User: How can a nanobody grip a surface that mixes charged helices, an exposed tryptophan and polar loops, when every polar group it buries must give up water? The target is a DUF4325 domain-containing protein from Alphaproteobacteria.

Target sequence: MVEVNLAKATKGGSINNLSGKDRGIAVRRFLKIDEYDSSKEVVHVRVPDDMDVITPSFFQGLFSQSIVKLGGKDGFVNQYKFHANAELMKWINRGIDRSLMKRTALD

Starting nanobody: QLQLVESGGGLVQAGGSLRLSCTASGSYTAAGWFRQGPGKEREFVAYIYSDDGSTEYADSVKGRFTISRDNAKNTLYLQMNSLKSEDTAVYYCAADAKGNESNTLVWGKGTRVTVSS

A model of the two together, with the target as the first chain:
């Protein structure tokens, strides 16, 4: 069992929301999410209750590559198990849905 | 550096309508509205994405509130219909700024909406 805690993505807990695609990409590197995608190990993602929002852009930076690699929503949720309060779960589901939208490969 | 200025708040009777505006000084990838009622935690209201114009709403406002955007004026709107007393709150505009210069949403100062019975 692998656990990842998004509390490590805050600056000492002084920031209660996560936004920005570039920030999501940085957190992906910090948490080494690529390694879990390759290993096929089930990952438990813990989201602190004091976090009030995770924007879809942040979620895309953090996990859109994982969603593609794992074959879409079903593959992703089979490997990534989120532990978050009900309000944060709504934001997580919005992020998954936005990550499944087809996009031009422009940056 | 992105700045957001809300306007349009006021006193309105239950069942009435009101439109809030939020003018931005710069670009964002998505923006929306949150609100904080008396003695309550701040809660999500509505959100719109700049790329395709798709929207999200809190269940409590679906069918009554409409978020929209005027690209020429760089202005976000919240049309609030069929207002109820529980809609009384300070309404905040928030935006996910392009280039994300911080870990947080950019927030406006808020505009007060009071719904009288």
């Amino acid at each position: 069992m692998v656990e990842v805690n998004l509390a490590k993505a805050t600056k000492g807990g002084s920031i209660n929301n996560l936004s920005g695609k570039d920030r999501g990409i940085a957190v992906r590197r910090f948490l080494k999410i690529d390694e879990y995608d390759s290993s096929k190990e089930v990952v438990h993602v813990r989201v602190p209750d004091d976090m009030d929002v995770i924007t879809p852009s942040f979620f895309q930076g953090l996990f859109s590559q994982s969603i593609v690699k794992l074959g879409g929503k079903d593959g992703f949720v089979n490997q990534y198990k989120f532990h978050a309060n009900a309000e944060l779960m709504k934001w997580i589901n919005r992020g998954i849905d936005r990550s499944l939208m087809k996009r031009t490969a422009l940056d | 550096q992105l700045q957001l200025v809300e306007s349009g708040g006021g006193l309105v009777q239950a069942g009435g309508s009101l439109r809030l505006s939020c003018t931005a000084s710069g670009s964002y990838t998505a923006a929306g509205w949150f609100r904080q009622g008396p003695g309550k935690e701040r809660e999500f209201v509505a959100y719109i994405y700049s790329d395709d114009g798709s929207t999200e709403y809190a269940d409590s406002v679906k069918g009554r509130f409409t978020i929209s955007r005027d690209n020429a004026k760089n202005t976000l709107y919240l049309q609030m219909n069929s207002l109820k007393s529980e809609d009384t709150a300070v309404y905040y505009c928030a935006a996910d700024a392009k280039g994300n210069e911080s870990n947080t949403l950019v927030w406006g100062k808020g505009t007060r909406v009071t719904v009288s019975s």

Expert: It has to match shape while supplying partners for those buried groups. All structures and binding changes here are computed predictions, unconfirmed by measurement. Numbering runs sequentially along each chain, without an antibody scheme. Each design is compared with the working design, the best so far.

User: Binder Tyr49, in CDR2, rests against target Pro56 and Arg98. Is the p.Tyr49Leu variant predicted to bind worse?

Expert: Yes, far worse. No reliable pose emerges, so its contacts are unknown. Leucine probably cannot reproduce the ring's broad, flat surface.

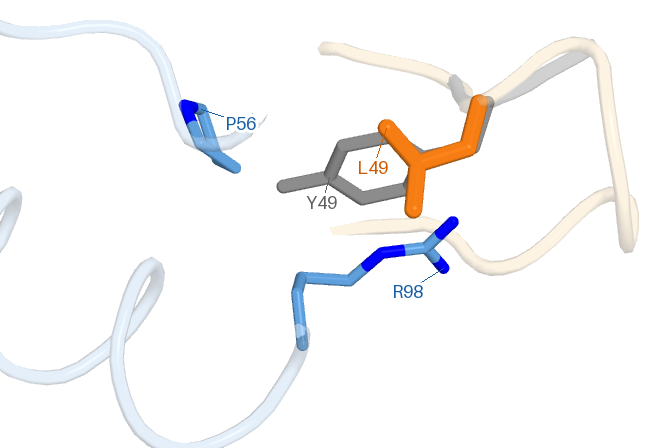
Binder p.Tyr49Leu is overlaid on the earlier pose near target Pro56 and Arg98, with the old side chain gray, the new orange and target residues blue. In every panel, a dashed line is a polar contact in that particular model; the text counts only contacts that most of the models share.

User: Binder Leu105, in CDR3, touches target Ser19 and Thr55 and makes a backbone hydrogen bond to Asn17. Classify p.Leu105Lys as likely affinity-enhancing, affinity-reducing or neutral.

Expert: Strongly affinity-reducing, by prediction. The binder's placement becomes uncertain, but lysine plausibly puts a charge where a nonpolar side chain fits.

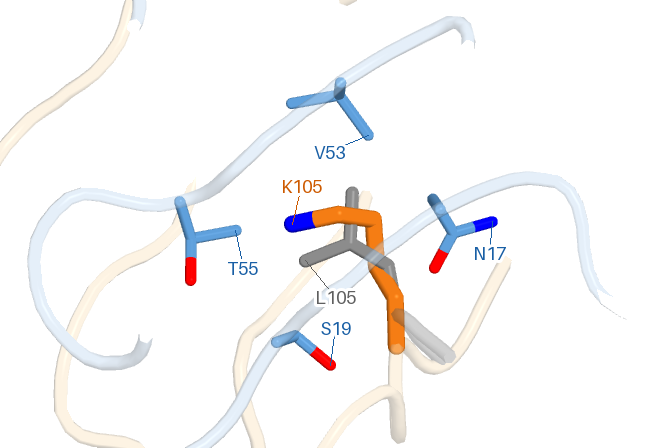
Binder p.Leu105Lys is overlaid on the earlier pose near target Asn17, Ser19, Val53 and Thr55.

User: Binder Glu56 lies against target Arg94 and forms a salt bridge with it. Suppose p.Glu56Asp is introduced. What happens to binding?

Expert: It is predicted to weaken, with no dependable pose. Aspartate keeps the charge but is one carbon shorter, so reach may matter.

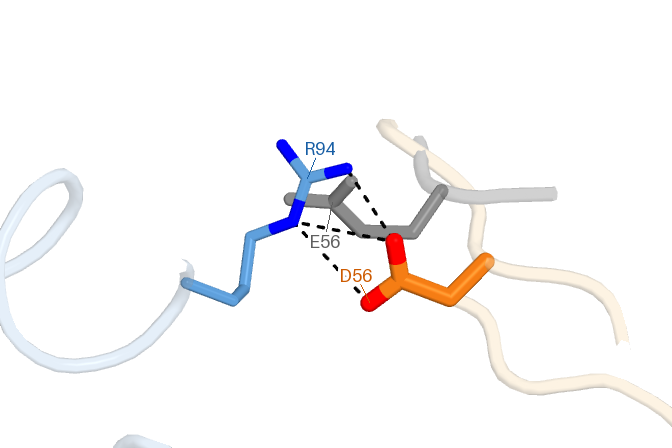
Binder p.Glu56Asp appears beside target Arg94.

User: Binder Ser54 hydrogen-bonds to target Arg98, while binder Asn103 touches and hydrogen-bonds to target Arg23. Do p.Ser54Gly and p.Asn103Met together make the association less stable?

Expert: No, the modelled association becomes more stable, and this becomes the working design. Gly54 has no lasting target contact. Met103 lies against target Lys11, Ile15 and Arg23, and its backbone hydrogen-bonds to that of Ser19. These contacts may help, but neither replacement can be credited alone.

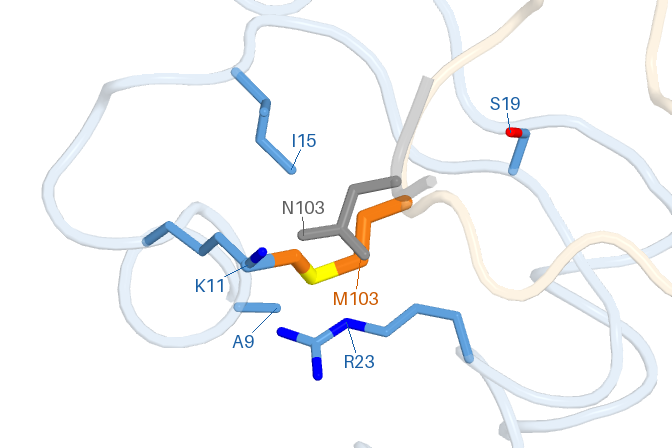
Binder p.Asn103Met appears with target Lys11, Ile15, Ser19 and Arg23.

User: Binder Asp96, in CDR3, hydrogen-bonds to target Thr55, Ser57 and the Gly20 backbone. Does p.Asp96Pro sacrifice binding strength?

Expert: Yes, much predicted strength is lost, and the pose is unresolved. Proline cannot stand in for a carboxylate accepting several hydrogen bonds, and it may also distort the loop.

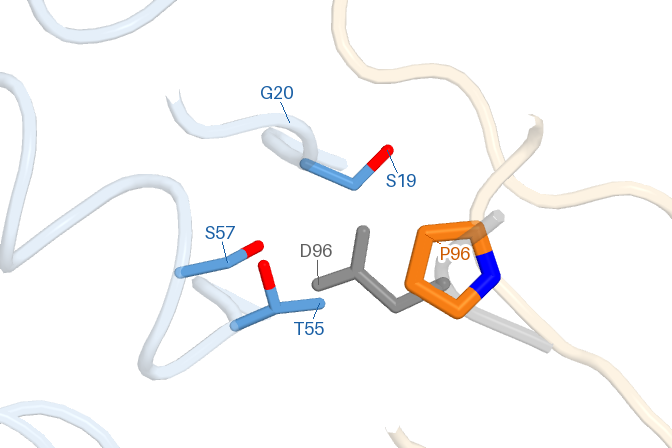
Binder p.Asp96Pro is overlaid on the earlier pose near target Gly20, Thr55 and Ser57.

User: Binder Met103 touches target Lys11, Ile15 and Arg23, besides its backbone bond to Ser19. State how p.Met103Gly alters the interaction.

Expert: The predicted interaction is greatly enhanced, and Gly103 enters the working design. Only the backbone bond to target Ser19 remains at this position, so the contacts alone do not explain the gain. Glycine may let the loop adopt a shape that side chains hinder.

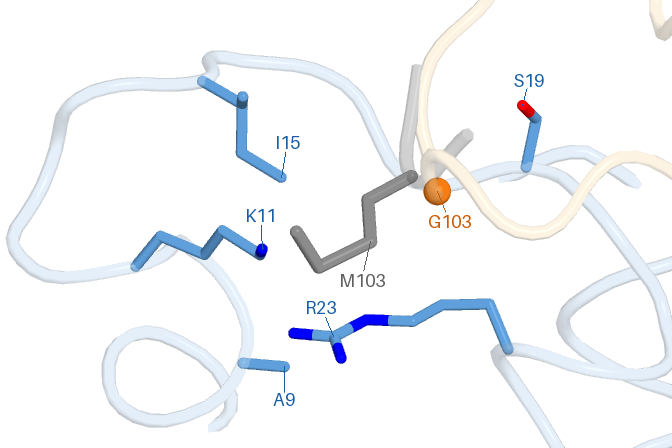
Binder p.Met103Gly appears with target Lys11, Ile15, Ser19 and Arg23.

User: Binder Tyr49 still rests on target Pro56 and Arg98. Is the p.Tyr49Asp variant expected to bind worse?

Expert: Yes, far worse, with no trustworthy pose. An acid near an arginine might seem attractive, but aspartate, like leucine, lacks the ring that this spot appears to favor.

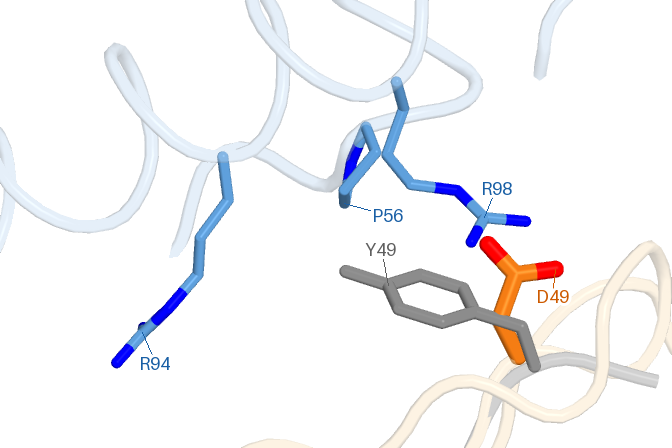
Binder p.Tyr49Asp is overlaid on the earlier pose near target Pro56, Arg94 and Arg98.

User: Binder Thr29, in CDR1, only grazes target Ser57. Classify the expected effect of p.Thr29Tyr on affinity.

Expert: Affinity-enhancing in the prediction, so the working design takes Tyr29. It lies against target Gly20, Lys21 and Ser57, and binder Asp96 gains packing against target Thr55. The larger side chain probably covers surface that threonine cannot reach.

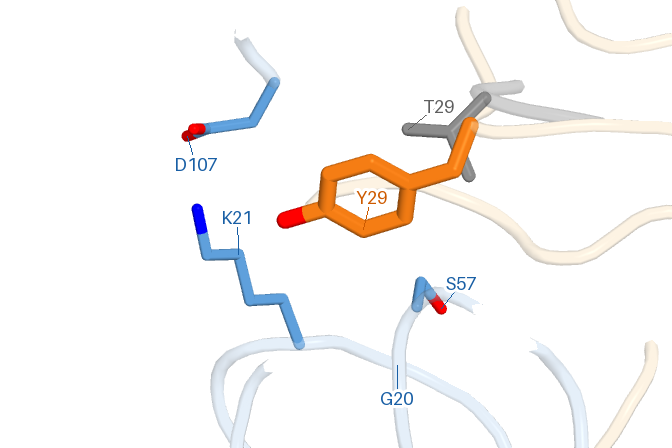
Binder p.Thr29Tyr appears with target Gly20, Lys21 and Ser57.

User: Binder Tyr29 now covers that patch, and binder Asp52 forms a salt bridge with target Arg98. Suppose p.Tyr29Ser and p.Asp52Thr are introduced together. What happens?

Expert: Binding is predicted to weaken sharply. Neither new residue keeps a persistent target contact. Binder Asp96 also loses its packing on target Thr55, and binder Ser102 and Leu105 lose backbone hydrogen bonds to target Lys11 and Ser19, respectively. Losing the ring and the charge may both matter, but their shares cannot be separated.

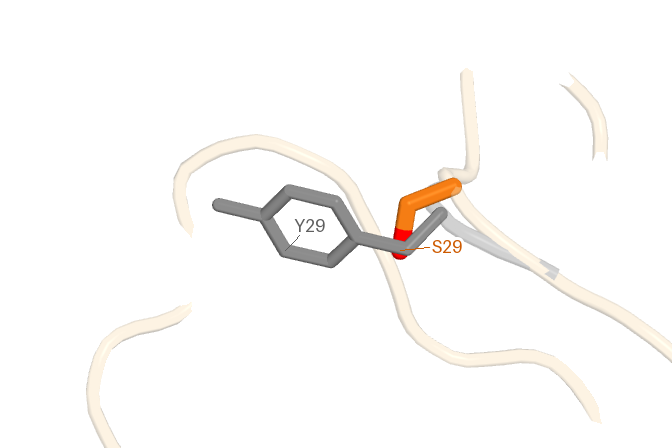
Binder p.Tyr29Ser is shown with the old binder overlaid on the new pose and no target residue close enough to draw.

User: Binder Gly103 bonds to the target Ser19 backbone. Binder Leu105 touches target Asn17, Ser19, Val53 and Thr55, with backbone hydrogen bonds to the first two. Do p.Gly103Val and p.Leu105His together destabilize the association?

Expert: Yes, the modelled association is far less stable. Val103 merely brushes target Ser19, while His105 loses target Val53, Thr55 and the bond to Asn17. Packing also disappears between binder Glu56 and target Arg94, and between binder Thr104 and target Asn17. Either replacement could be unseating the loop.

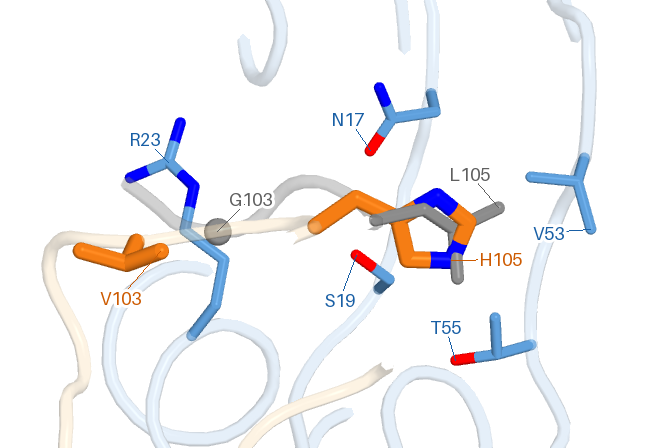
Binder p.Gly103Val and p.Leu105His appear with target Asn17, Ser19, Val53 and Thr55.

User: With binder Leu105 making those same contacts in the working design, does p.Leu105His alone sacrifice strength?

Expert: Yes, predicted strength falls steeply. His105 keeps the backbone bonds and still touches target Val53 and Thr55, and binder Gly103 even gains a backbone bond to target Ser19. However, His105 no longer packs against target Asn17 and Ser19, and binder Phe34 loses target Val53. As with lysine, a more polar, differently shaped side chain seems to fit less well than leucine.

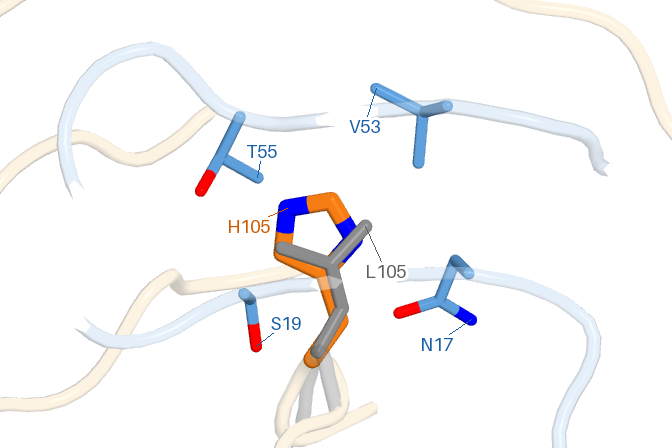
Binder p.Leu105His appears with target Asn17, Ser19, Val53 and Thr55.

User: Binder Asp96 sits against target Ser19 and Thr55 and hydrogen-bonds to Gly20, Thr55 and Ser57. State how p.Asp96Ile alters the interaction.

Expert: The predicted interaction is greatly diminished, and no pose is convincing. Like proline, isoleucine probably leaves the target's hydrogen-bond donors without a partner.

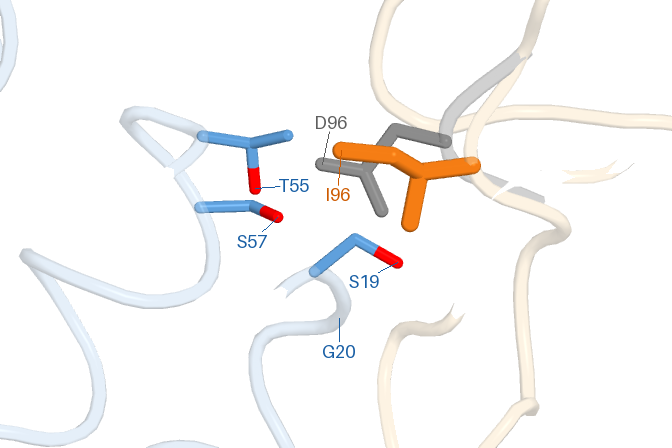
Binder p.Asp96Ile is overlaid on the earlier pose near target Ser19, Gly20, Thr55 and Ser57.

User: Binder Tyr49 contacts target Pro56 and Arg98, and binder Asp51 forms a salt bridge with that arginine. Is a design with p.Tyr49Phe and p.Asp51Thr predicted to bind worse?

Expert: Yes, far worse, and the pose shifts. Phe49 keeps the ring contacts, while Thr51 scarcely reaches target Arg98. The lost salt bridge is a plausible cause, though the missing tyrosine hydroxyl cannot be excluded.

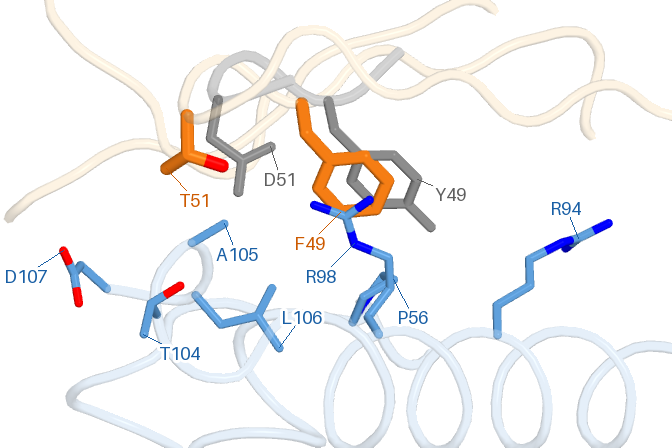
Binder p.Tyr49Phe and p.Asp51Thr appear with target Pro56, Arg94 and Arg98.

User: Binder Gly103 meets target Ser19 backbone to backbone. How would you classify p.Gly103Pro?

Expert: As affinity-reducing, by prediction. Pro103 keeps that bond and adds contact with target Ile15, but binder Ser102 loses its backbone bond to target Lys11. As with methionine, extra packing seems worth less here than glycine's small size and conformational freedom.

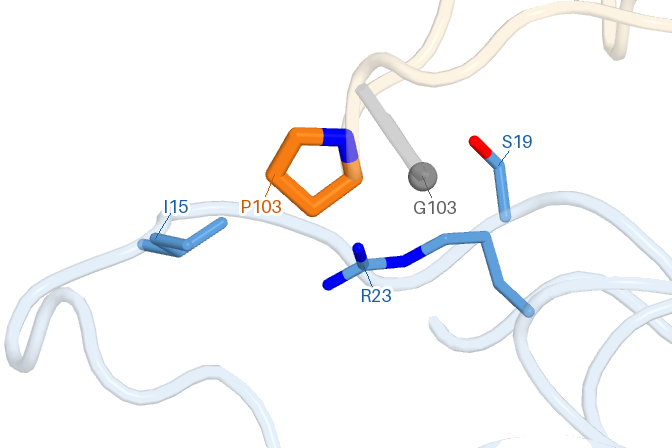
Binder p.Gly103Pro appears with target Ile15, Ser19 and Arg23.

User: Binder Glu56 still lies along target Arg94 and pairs with its charge. Suppose p.Glu56Tyr is introduced. What happens to binding?

Expert: It is expected to weaken greatly. Tyr56 still touches the arginine but forms no salt bridge. Together with the aspartate design, this suggests that the position needs both charge and length.

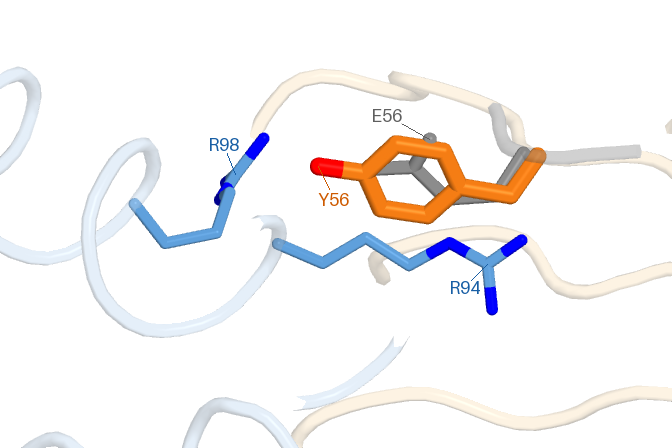
Binder p.Glu56Tyr appears with target Arg94 and Arg98.

User: Binder Tyr47, just before CDR2, leans on target Trp91. Does p.Tyr47Val make the association less stable?

Expert: Yes, much less stable in the prediction. Val47 makes no consistent target contact, probably because it is too short to reach the tryptophan.

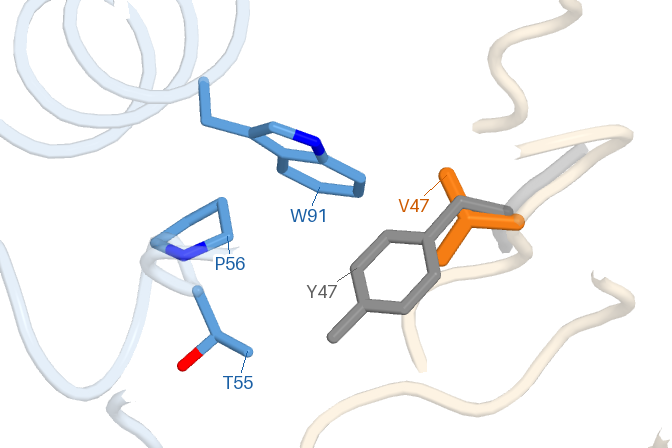
Binder p.Tyr47Val appears with target Thr55, Pro56 and Trp91.

User: Binder Asp52, in CDR2, pairs with the charge of target Arg98. Does p.Asp52Glu sacrifice binding strength?

Expert: Yes, predicted strength drops. Glu52 carries the same charge yet holds no lasting target contact. The extra carbon probably moves the carboxylate out of position.

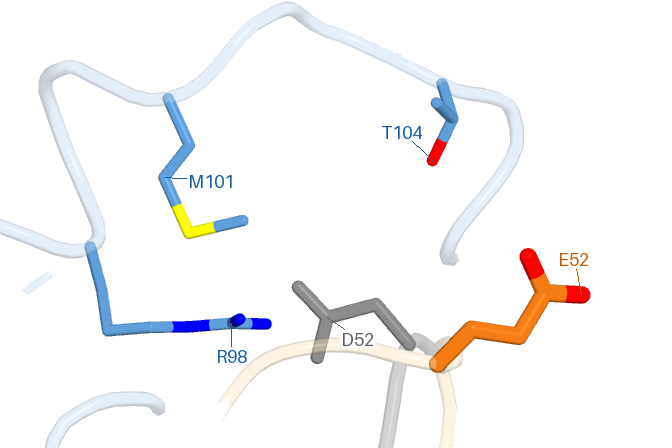
Binder p.Asp52Glu appears with target Arg98, Met101 and Thr104.

User: Which design ranks highest overall?

Expert: The working design carrying p.Thr29Tyr, p.Ser54Gly and p.Asn103Gly relative to the start. It is predicted to bind far better than the starting nanobody, and its interface is modelled with confidence.

Its sequence: QLQLVESGGGLVQAGGSLRLSCTASGSYYAAGWFRQGPGKEREFVAYIYSDDGGTEYADSVKGRFTISRDNAKNTLYLQMNSLKSEDTAVYYCAADAKGNESGTLVWGKGTRVTVSS

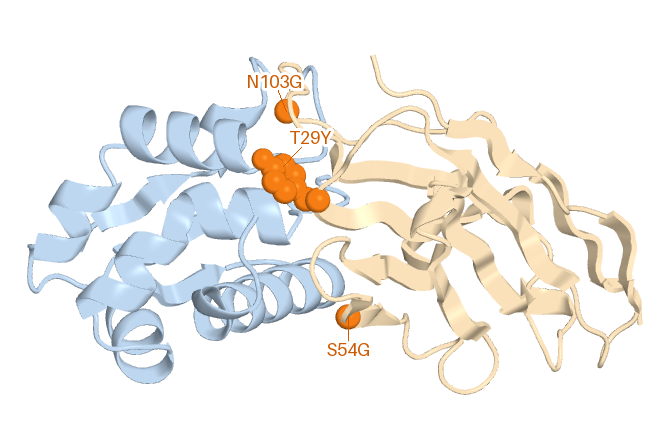
The whole final complex shows the target in pale blue and the binder in pale orange, with side chains that differ from the start as orange spheres.

User: What does this target want from a binder?

Expert: Along the target's helices, the predictions favor acids of matched length: binder Glu56 for target Arg94, and binder Asp52, probably with Asp51, for target Arg98. They also favor aromatic rings, with binder Tyr47 on target Trp91, binder Tyr49 on target Pro56 and Arg98, and binder Tyr29 on target Gly20, Lys21 and Ser57. Binder Phe34 and Phe44 also touch target Trp91, and binder Arg42 pairs with target Asp52, though no replacement tests them.

Along the target's loops, they favor binder Asp96 as a hydrogen-bond acceptor, nonpolar Leu105 for packing, and Gly103, whose backbone meets that of target Ser19. They argue against shrinking the rings, neutralizing or resizing the acids, making binder position 105 polar, or adding bulk at binder position 103, even when that bulk brings extra contacts.